Target, a Ribonucleases P/MRP subunit Pop8-like domain-containing protein from Arctia plantaginis (possibly a single domain of it): MSSQYYYLDIETSTELNALTVRRSIEVAAKSIFGECGAAELNVDVLRSEGRRALLRVHEEKLRKLWAALTLAASELRVLKHSPSLQALI

Starting binder, a nanobody (VHH): EVQLVESGGGVVQPGGSLRLSCAASGSISDIRVMAWYRQAPGKQRELVALIVDGEPYNSADSVKGRFTISRVNAKDTVYLQMNSLRPEDTALYYCYMLQIREYGQDHYWGQGTLVTVSS

Structure prediction before any mutation:
Amino acid sequence: MSSQYYYLDIETSTELNALTVRRSIEVAAKSIFGECGAAELNVDVLRSEGRRALLRVHEEKLRKLWAALTLAASELRVLKHSPSLQALI
Amino acid sequence: EVQLVESGGGVVQPGGSLRLSCAASGSISDIRVMAWYRQAPGKQRELVALIVDGEPYNSADSVKGRFTISRVNAKDTVYLQMNSLRPEDTALYYCYMLQIREYGQDHYWGQGTLVTVSS
């Protein structure tokens, strides 16, 4: 099966830039999956404006990323996800 | 309305073991994220262990090596095996399931089962 990307539209509790969003995700993922497991997520922050950010992750890592955001990253909340970037713009 | 039902809590001596279980009262399709939380009196709720796509992941540091989460694939039943229990493990333990949907997500919580570790 080919790996494909999924895109997540997330809300942040305050205005965060892309680096801070990435750091929050890394901290959350490390707390659950350890350092190696967090690195394997390979999450891209494609855009961060105001209290919204757009993430990209491989399909097989989607549920791990979602779990990290929901269970360990209280300042980030998933709003939508899609295999189509266009559906989220 | 679907609810999660925990069982297996009780009173146990330090060093003892308990096995908690959690099952849905109805049908919940395609649940891929399941977890156990606990909350001691006066403390914040904390994540103890989770399963993502059938793979179990870390307990809180304080329970590492002592607690194991597992799942029965034929049913949406999740277990928490707790070994080498300590008084600080005394808490209300909650089951949690996350259903990911195309346009959102649903969160399911149990009412909790009490674990008391005391001599």
């Amino acid at each position: 099966m080919s790996s494909q990307y999924y895109y997540l539209d997330i809300e942040t509790s305050t205005e965060l830039n892309a680096l801070t969003v990435r750091r929050s995700i890394e901290v959350a993922a490390k707390s659950i999956f350890g350092e190696c497991g967090a690195a394997e997520l390979n999450v891209d922050v494609l855009r961060s404006e105001g209290r919204r950010a757009l993430l990209r992750v491989h399909e097989e890592k989607l549920r791990k990323l979602w779990a990290a955001l929901t269970l360990a990253a209280s300042e980030l909340r998933v709003l939508k996800h899609s295999p189509s970037l266009q559906a989220l713009i | 309305e679907v609810q999660l039902v925990e069982s297996g809590g009780g009173v146990v001596q330090p060093g003892g073991s308990l096995r908690l279980s959690c099952a849905a009262s109805g049908s919940i399709s395609d649940i891929r994220v399941m977890a156990w939380y606990r909350q001691a009196p006066g403390k914040q709720r904390e994540l103890v262990a989770l399963i993502v796509d059938g793979e179990p992941y870390n307990s809180a540091d304080s329970v590492k090596g002592r607690f194991t989460i597992s799942r029965v694939n034929a049913k949406d039943t999740v277990y928490l095996q707790m070994n080498s229990l300590r008084p600080e493990d005394t808490a209300l333990y909650y089951c949690y399931m996350l259903q990911i949907r195309e346009y959102g997500q649903d969160h399911y919580w149990g009412q909790g089962t009490l674990v008391t570790v005391s001599s």

The site on the target combines two helical stretches, Ser31 to Phe33 and Arg63 to Leu71, with a strand around His81. It offers hydrophobic side chains such as Ile32, Phe33, Trp66 and Leu71, along with the positive charges of Arg63 and Lys64. Residues are numbered sequentially along each chain, not by an antibody scheme. All structures and binding effects here are computed, not measured.

## Trial 1: D53F and N58D

The starting design is the current lead. In its CDR2, Asp53 forms a salt bridge with target Arg63, and Asn58 grazes target Ile32. With the binder modified by D53F and N58D, its predicted affinity falls sharply. No reliable complex emerges. Losing the charge pair is a plausible cause, but the two edits cannot be separated.

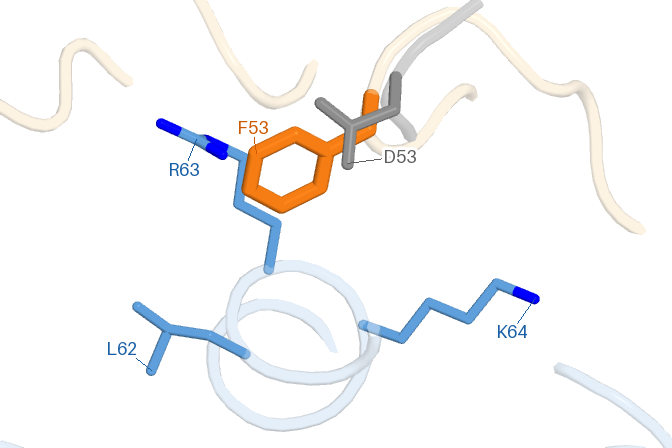
D53F laid onto the earlier design's pose, with the old side chain in gray, the new one in orange, and target Leu62, Arg63 and Lys64 in blue. Dashes in these pictures mark polar contacts in a single prediction; the discussion ignores those that don't recur across predictions.

## Trial 2: Y103I

Tyr103 in CDR3 has no lasting contact with the target. Judged against the current lead, Y103I confers improved predicted binding and is carried forward. Ile103 rests against target Lys80, while binder Glu102 and Gly104 gain backbone hydrogen bonds with target His81 and Leu79. Binder Ile100 also reaches target Arg63. Isoleucine favors an extended backbone, which may help the loop pair with the target's strand.

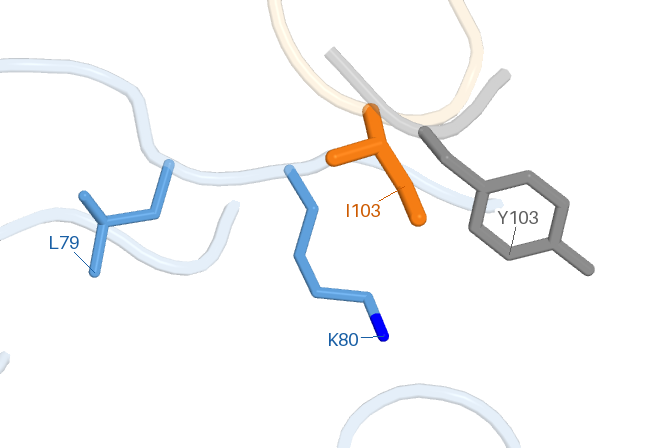
Y103I beside target Leu79 and Lys80.

## Trial 3: D53S and Y57M

In CDR2, Asp53 pairs with target Arg63 and Tyr57 lies against target Phe33. The expected effect of D53S with Y57M on affinity is strongly detrimental. The variant cannot be placed on the target with confidence. It gives up a salt bridge and an aromatic contact, and either loss could be responsible.

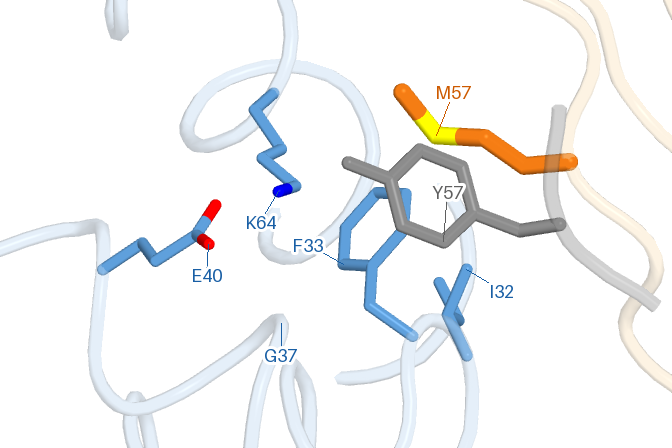
Y57M with target Ile32, Phe33 and Lys64 among the surrounding residues.

## Trial 4: E102N

Glu102 in CDR3 shares a backbone hydrogen bond with target His81. With E102N present, the binder's hold is predicted to loosen. Asn102 only brushes His81, and the bond from binder Gly104 to target Leu79 disappears. The side chain may therefore influence loop shape even though the backbone makes the contact.

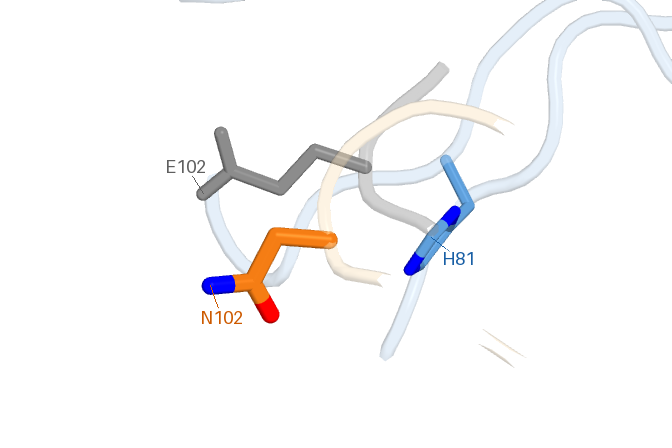
E102N beside target His81.

## Trial 5: Y57F

Y57F removes the hydroxyl from binder Tyr57, whose ring meets target Phe33. Once it is introduced, modelled affinity falls. Phe57 still meets Phe33 and also touches target Lys64, which gains a salt bridge with binder Glu55. These contacts do not explain the decline, though the hydroxyl may matter: Tyr57 hydrogen-bonds to Lys64 in the starting model.

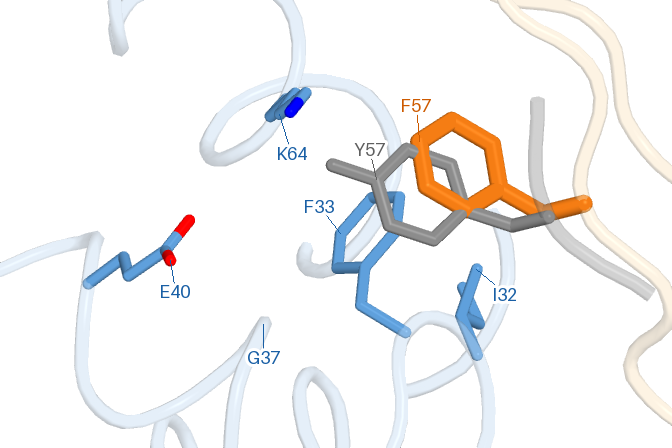
Y57F near target Ile32, Phe33, Glu40 and Lys64.

## Trial 6: I100V

Ile100 in CDR3 sits against target Arg63 and Trp66. I100V shortens it by one carbon, and predicted affinity drops steeply. The model yields no dependable binding arrangement. Isoleucine's extra reach may be needed to fill the space by these two target side chains.

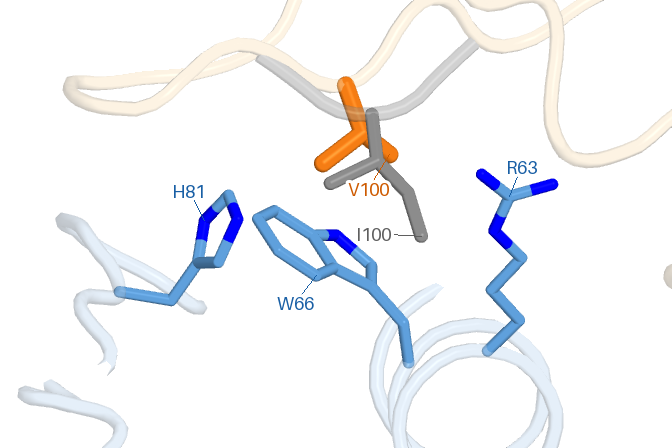
I100V with target Arg63, Trp66 and His81.

## Trial 7: L98F

Leu98 in CDR3 contacts target Thr70. Relative to the current lead, L98F gives weaker computed binding. Phe98 touches target Trp66 as well as Thr70, but binder Glu102 and Gly104 lose their backbone bonds to the target. The larger ring probably nudges CDR3 away from the strand.

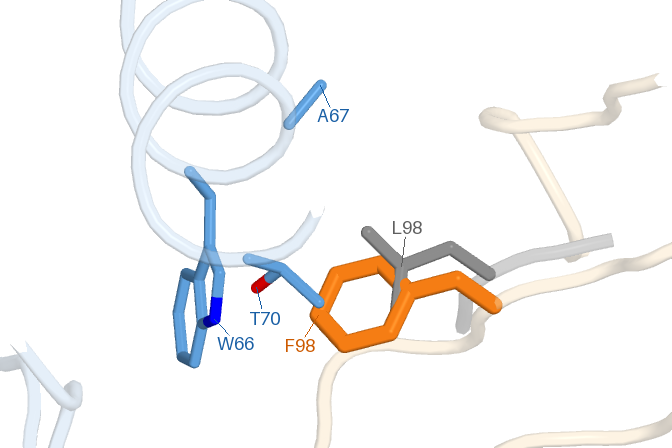
L98F with target Trp66, Ala67 and Thr70.

## Trial 8: E102S

E102S puts a small polar residue in place of binder Glu102, the backbone partner of target His81. Its predicted effect on affinity is severely detrimental. No trustworthy pose is available to inspect. Both serine and asparagine are shorter than glutamate and neutral, so length or charge may count here.

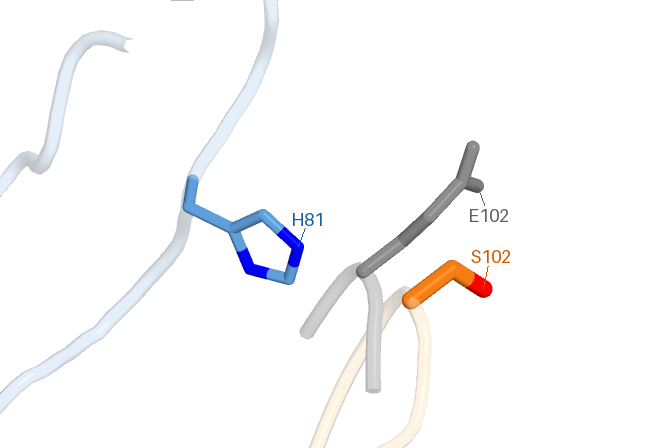
E102S beside target His81.

## Trial 9: L98R

L98R places a long, charged side chain where binder Leu98 meets target Thr70. With it present, the binder's hold is expected to loosen greatly. The bound arrangement is uncertain. Taken with L98F, this suggests little room for anything larger than leucine, and burying a charge would add to the cost.

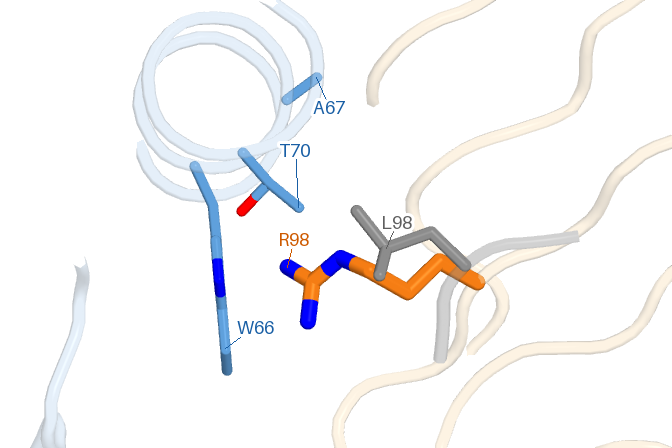
L98R laid onto the earlier design's pose, with target Trp66, Ala67 and Thr70.

## Trial 10: I31N

Ile31 in CDR1 makes no consistent contact with the target. With I31N introduced, predicted affinity rises, and the edit joins Y103I in the current lead. Asn31 lies against target Arg63 and hydrogen-bonds to it, although binder Gln105 stops packing against target Trp66. An amide oxygen is a good acceptor for arginine, which likely explains the gain.

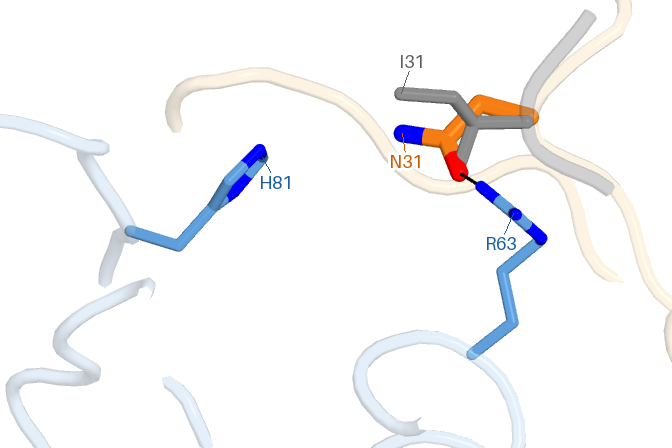
I31N with target Arg63 and His81.

## Trial 11: L50N

Leu50 in CDR2 nestles against target Ile32 and Phe33. When L50N makes this position polar, computed affinity falls. Asn50 bonds to the backbone of Ile32 and touches target Leu71, but leucine's packing is gone. Binder Leu47 shifts from Ile32 to Leu71, and binder Ser59 loses its bond to the backbone of target Ser31. The new hydrogen bond apparently cannot repay these losses.

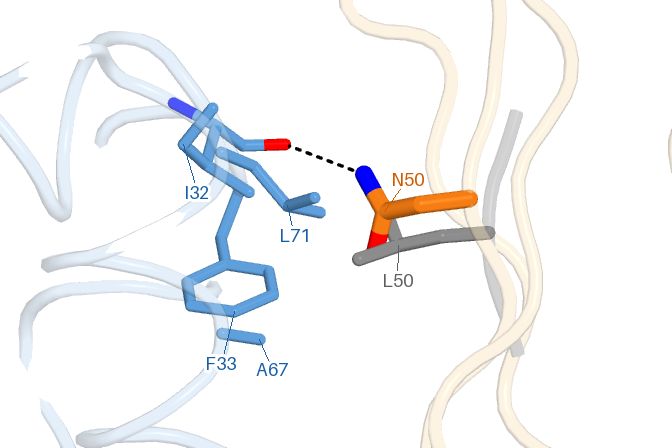
L50N among target Ile32, Phe33, Ala67 and Leu71.

## Trial 12: Q105A

Gln105 in CDR3 hydrogen-bonds to target Trp66. Compared with the current lead, Q105A improves predicted binding and is kept. Ala105 trades the hydrogen bond for packing against Trp66. A methyl group may fit beside the ring without the cost of ordering and desolvating a flexible amide.

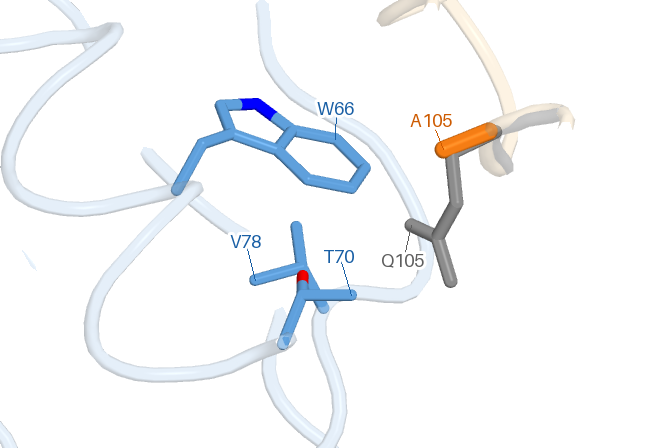
Q105A with target Trp66, Thr70 and Val78.

## Trial 13: L50F

L50F puts an aromatic ring where binder Leu50 touches target Ile32 and Phe33. The expected effect on affinity is detrimental. Phe50 keeps both contacts and adds target Leu71, and binder Tyr37 and Glu55 also gain interactions. However, binder Tyr57 loses a hydrogen bond to target Lys64, and CDR3 loses its backbone bonds to target His81 and Leu79. The binder may be shifting to accommodate the ring, at the expense of strand pairing.

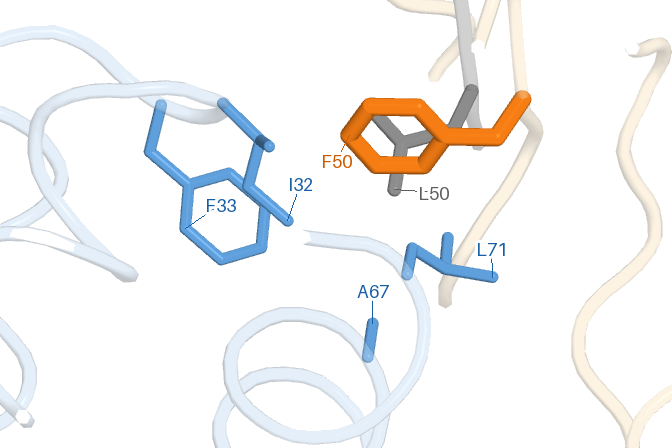
L50F among target Ile32, Phe33, Ala67 and Leu71.

## Trial 14: I100R

Binder Ile100 provides nonpolar contact with target Arg63 and Trp66. With I100R in place, the modelled hold loosens greatly. Arg100 touches target Trp66 and His81 but brings its positive charge close to Arg63, and binder Asn31, Val33 and Leu47 each lose a packing contact. Repulsion probably compounds the loss of isoleucine's fit.

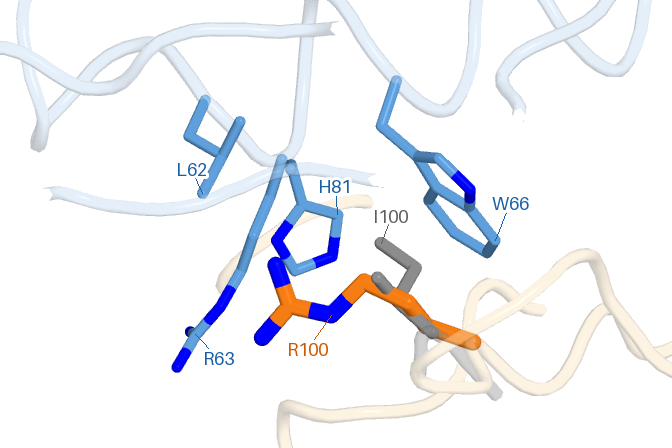
I100R with target Leu62, Arg63, Trp66 and His81.

## Trial 15: L50Y and I103Y

Binder Leu50 contacts target Ile32 and Phe33, and binder Ile103 contacts target Lys80. With L50Y and the reversion I103Y introduced, predicted affinity rises, and both enter the current lead.

Tyr50 packs against target Ile32 and Leu71 and hydrogen-bonds to the Ile32 backbone. Tyr103 pairs its backbone with target His81 and leans on target Ser82. Nearby packing rearranges, with binder Leu98 now reaching target Trp66. Tyrosine at 50 may help by combining phenylalanine's ring with a hydrogen bond like asparagine's, but neither edit can be credited alone.

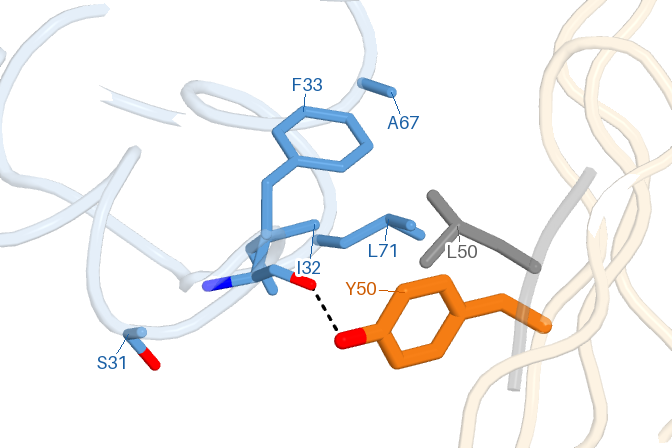
L50Y with target Ser31, Ile32, Phe33, Ala67 and Leu71.

## Trial 16: R32D and A105L

Arg32 in CDR1 only skims target Arg63, while binder Ala105 sits on target Trp66. Modified by R32D and A105L, the binder suffers a large fall in predicted affinity. Asp32 finds no stable partner despite the charge on Arg63, and Leu105 touches target Trp66 and Val78. The contacts do not account for the drop or show which edit causes it.

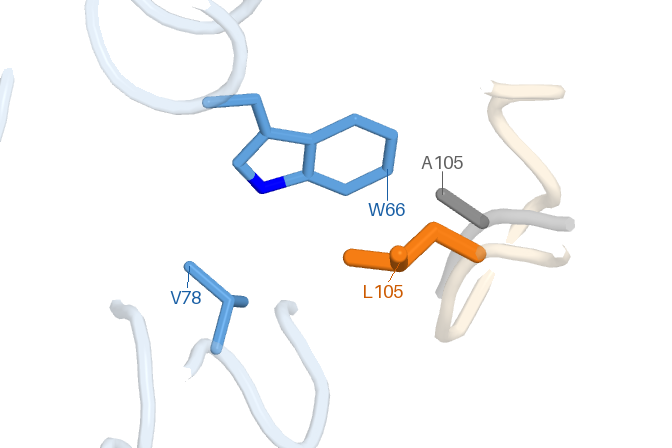
A105L with target Trp66 and Val78.

## Trial 17: Y50R and Y103T

Binder Tyr50 engages target Ile32 and Leu71, and binder Tyr103 engages target His81 and Ser82. Judged against the current lead, Y50R with Y103T confers much weaker predicted binding. Arg50 keeps tyrosine's partners and adds a bond to the backbone of target Ser31, while Thr103 holds His81 but loses Ser82. A charge on a hydrophobic patch may cost more than its hydrogen bonds return, although Y103T could also contribute.

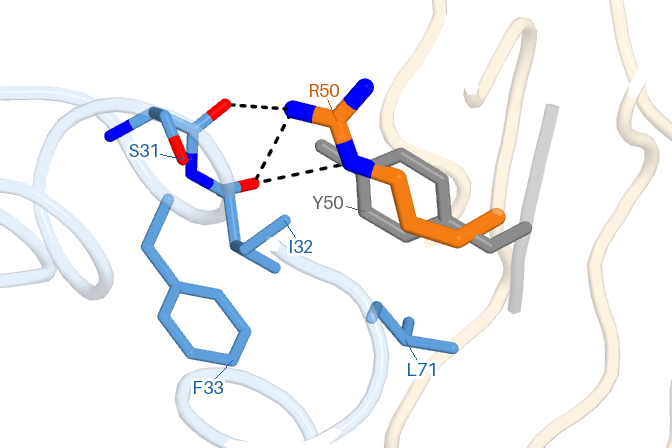
Y50R with target Ser31, Ile32, Phe33 and Leu71.

## The resulting design

The best design overall comes from trial 15 and differs from the start by I31N, L50Y and Q105A. It is predicted to bind far better than the starting nanobody, and its interface is modelled with confidence.

Its sequence: EVQLVESGGGVVQPGGSLRLSCAASGSISDNRVMAWYRQAPGKQRELVAYIVDGEPYNSADSVKGRFTISRVNAKDTVYLQMNSLRPEDTALYYCYMLQIREYGADHYWGQGTLVTVSS

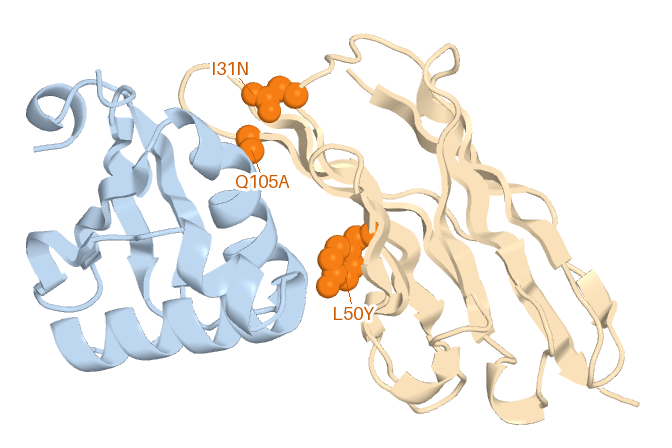
The final complex, with the target in pale blue, the binder in pale orange, and the side chains changed by I31N, L50Y and Q105A as orange spheres.

## What the target wants

Around target Arg63, the predictions favor a hydrogen-bond acceptor and a negative charge, supplied by binder Asn31 and Asp53. Against target Trp66, they favor closely sized aliphatic side chains: binder Leu98, Ile100 and Ala105. On the patch formed by target Ile32, Phe33 and Leu71, they favor rings bearing hydroxyls, namely binder Tyr57 and Tyr50 (the latter tested only with Tyr103), supported by binder Tyr37, Leu47, Val52 and Tyr96. Binder residues 101 to 103 hold target His81 through backbone hydrogen bonds, with glutamate preferred at 102.

The predictions argue against arginine at the binder's packing positions 98, 100 and probably 50, a bulkier residue at 98, a shorter one at 100, and short neutral residues at 102. They also disfavor extra local packing that comes at the price of CDR3's backbone bonds to the target.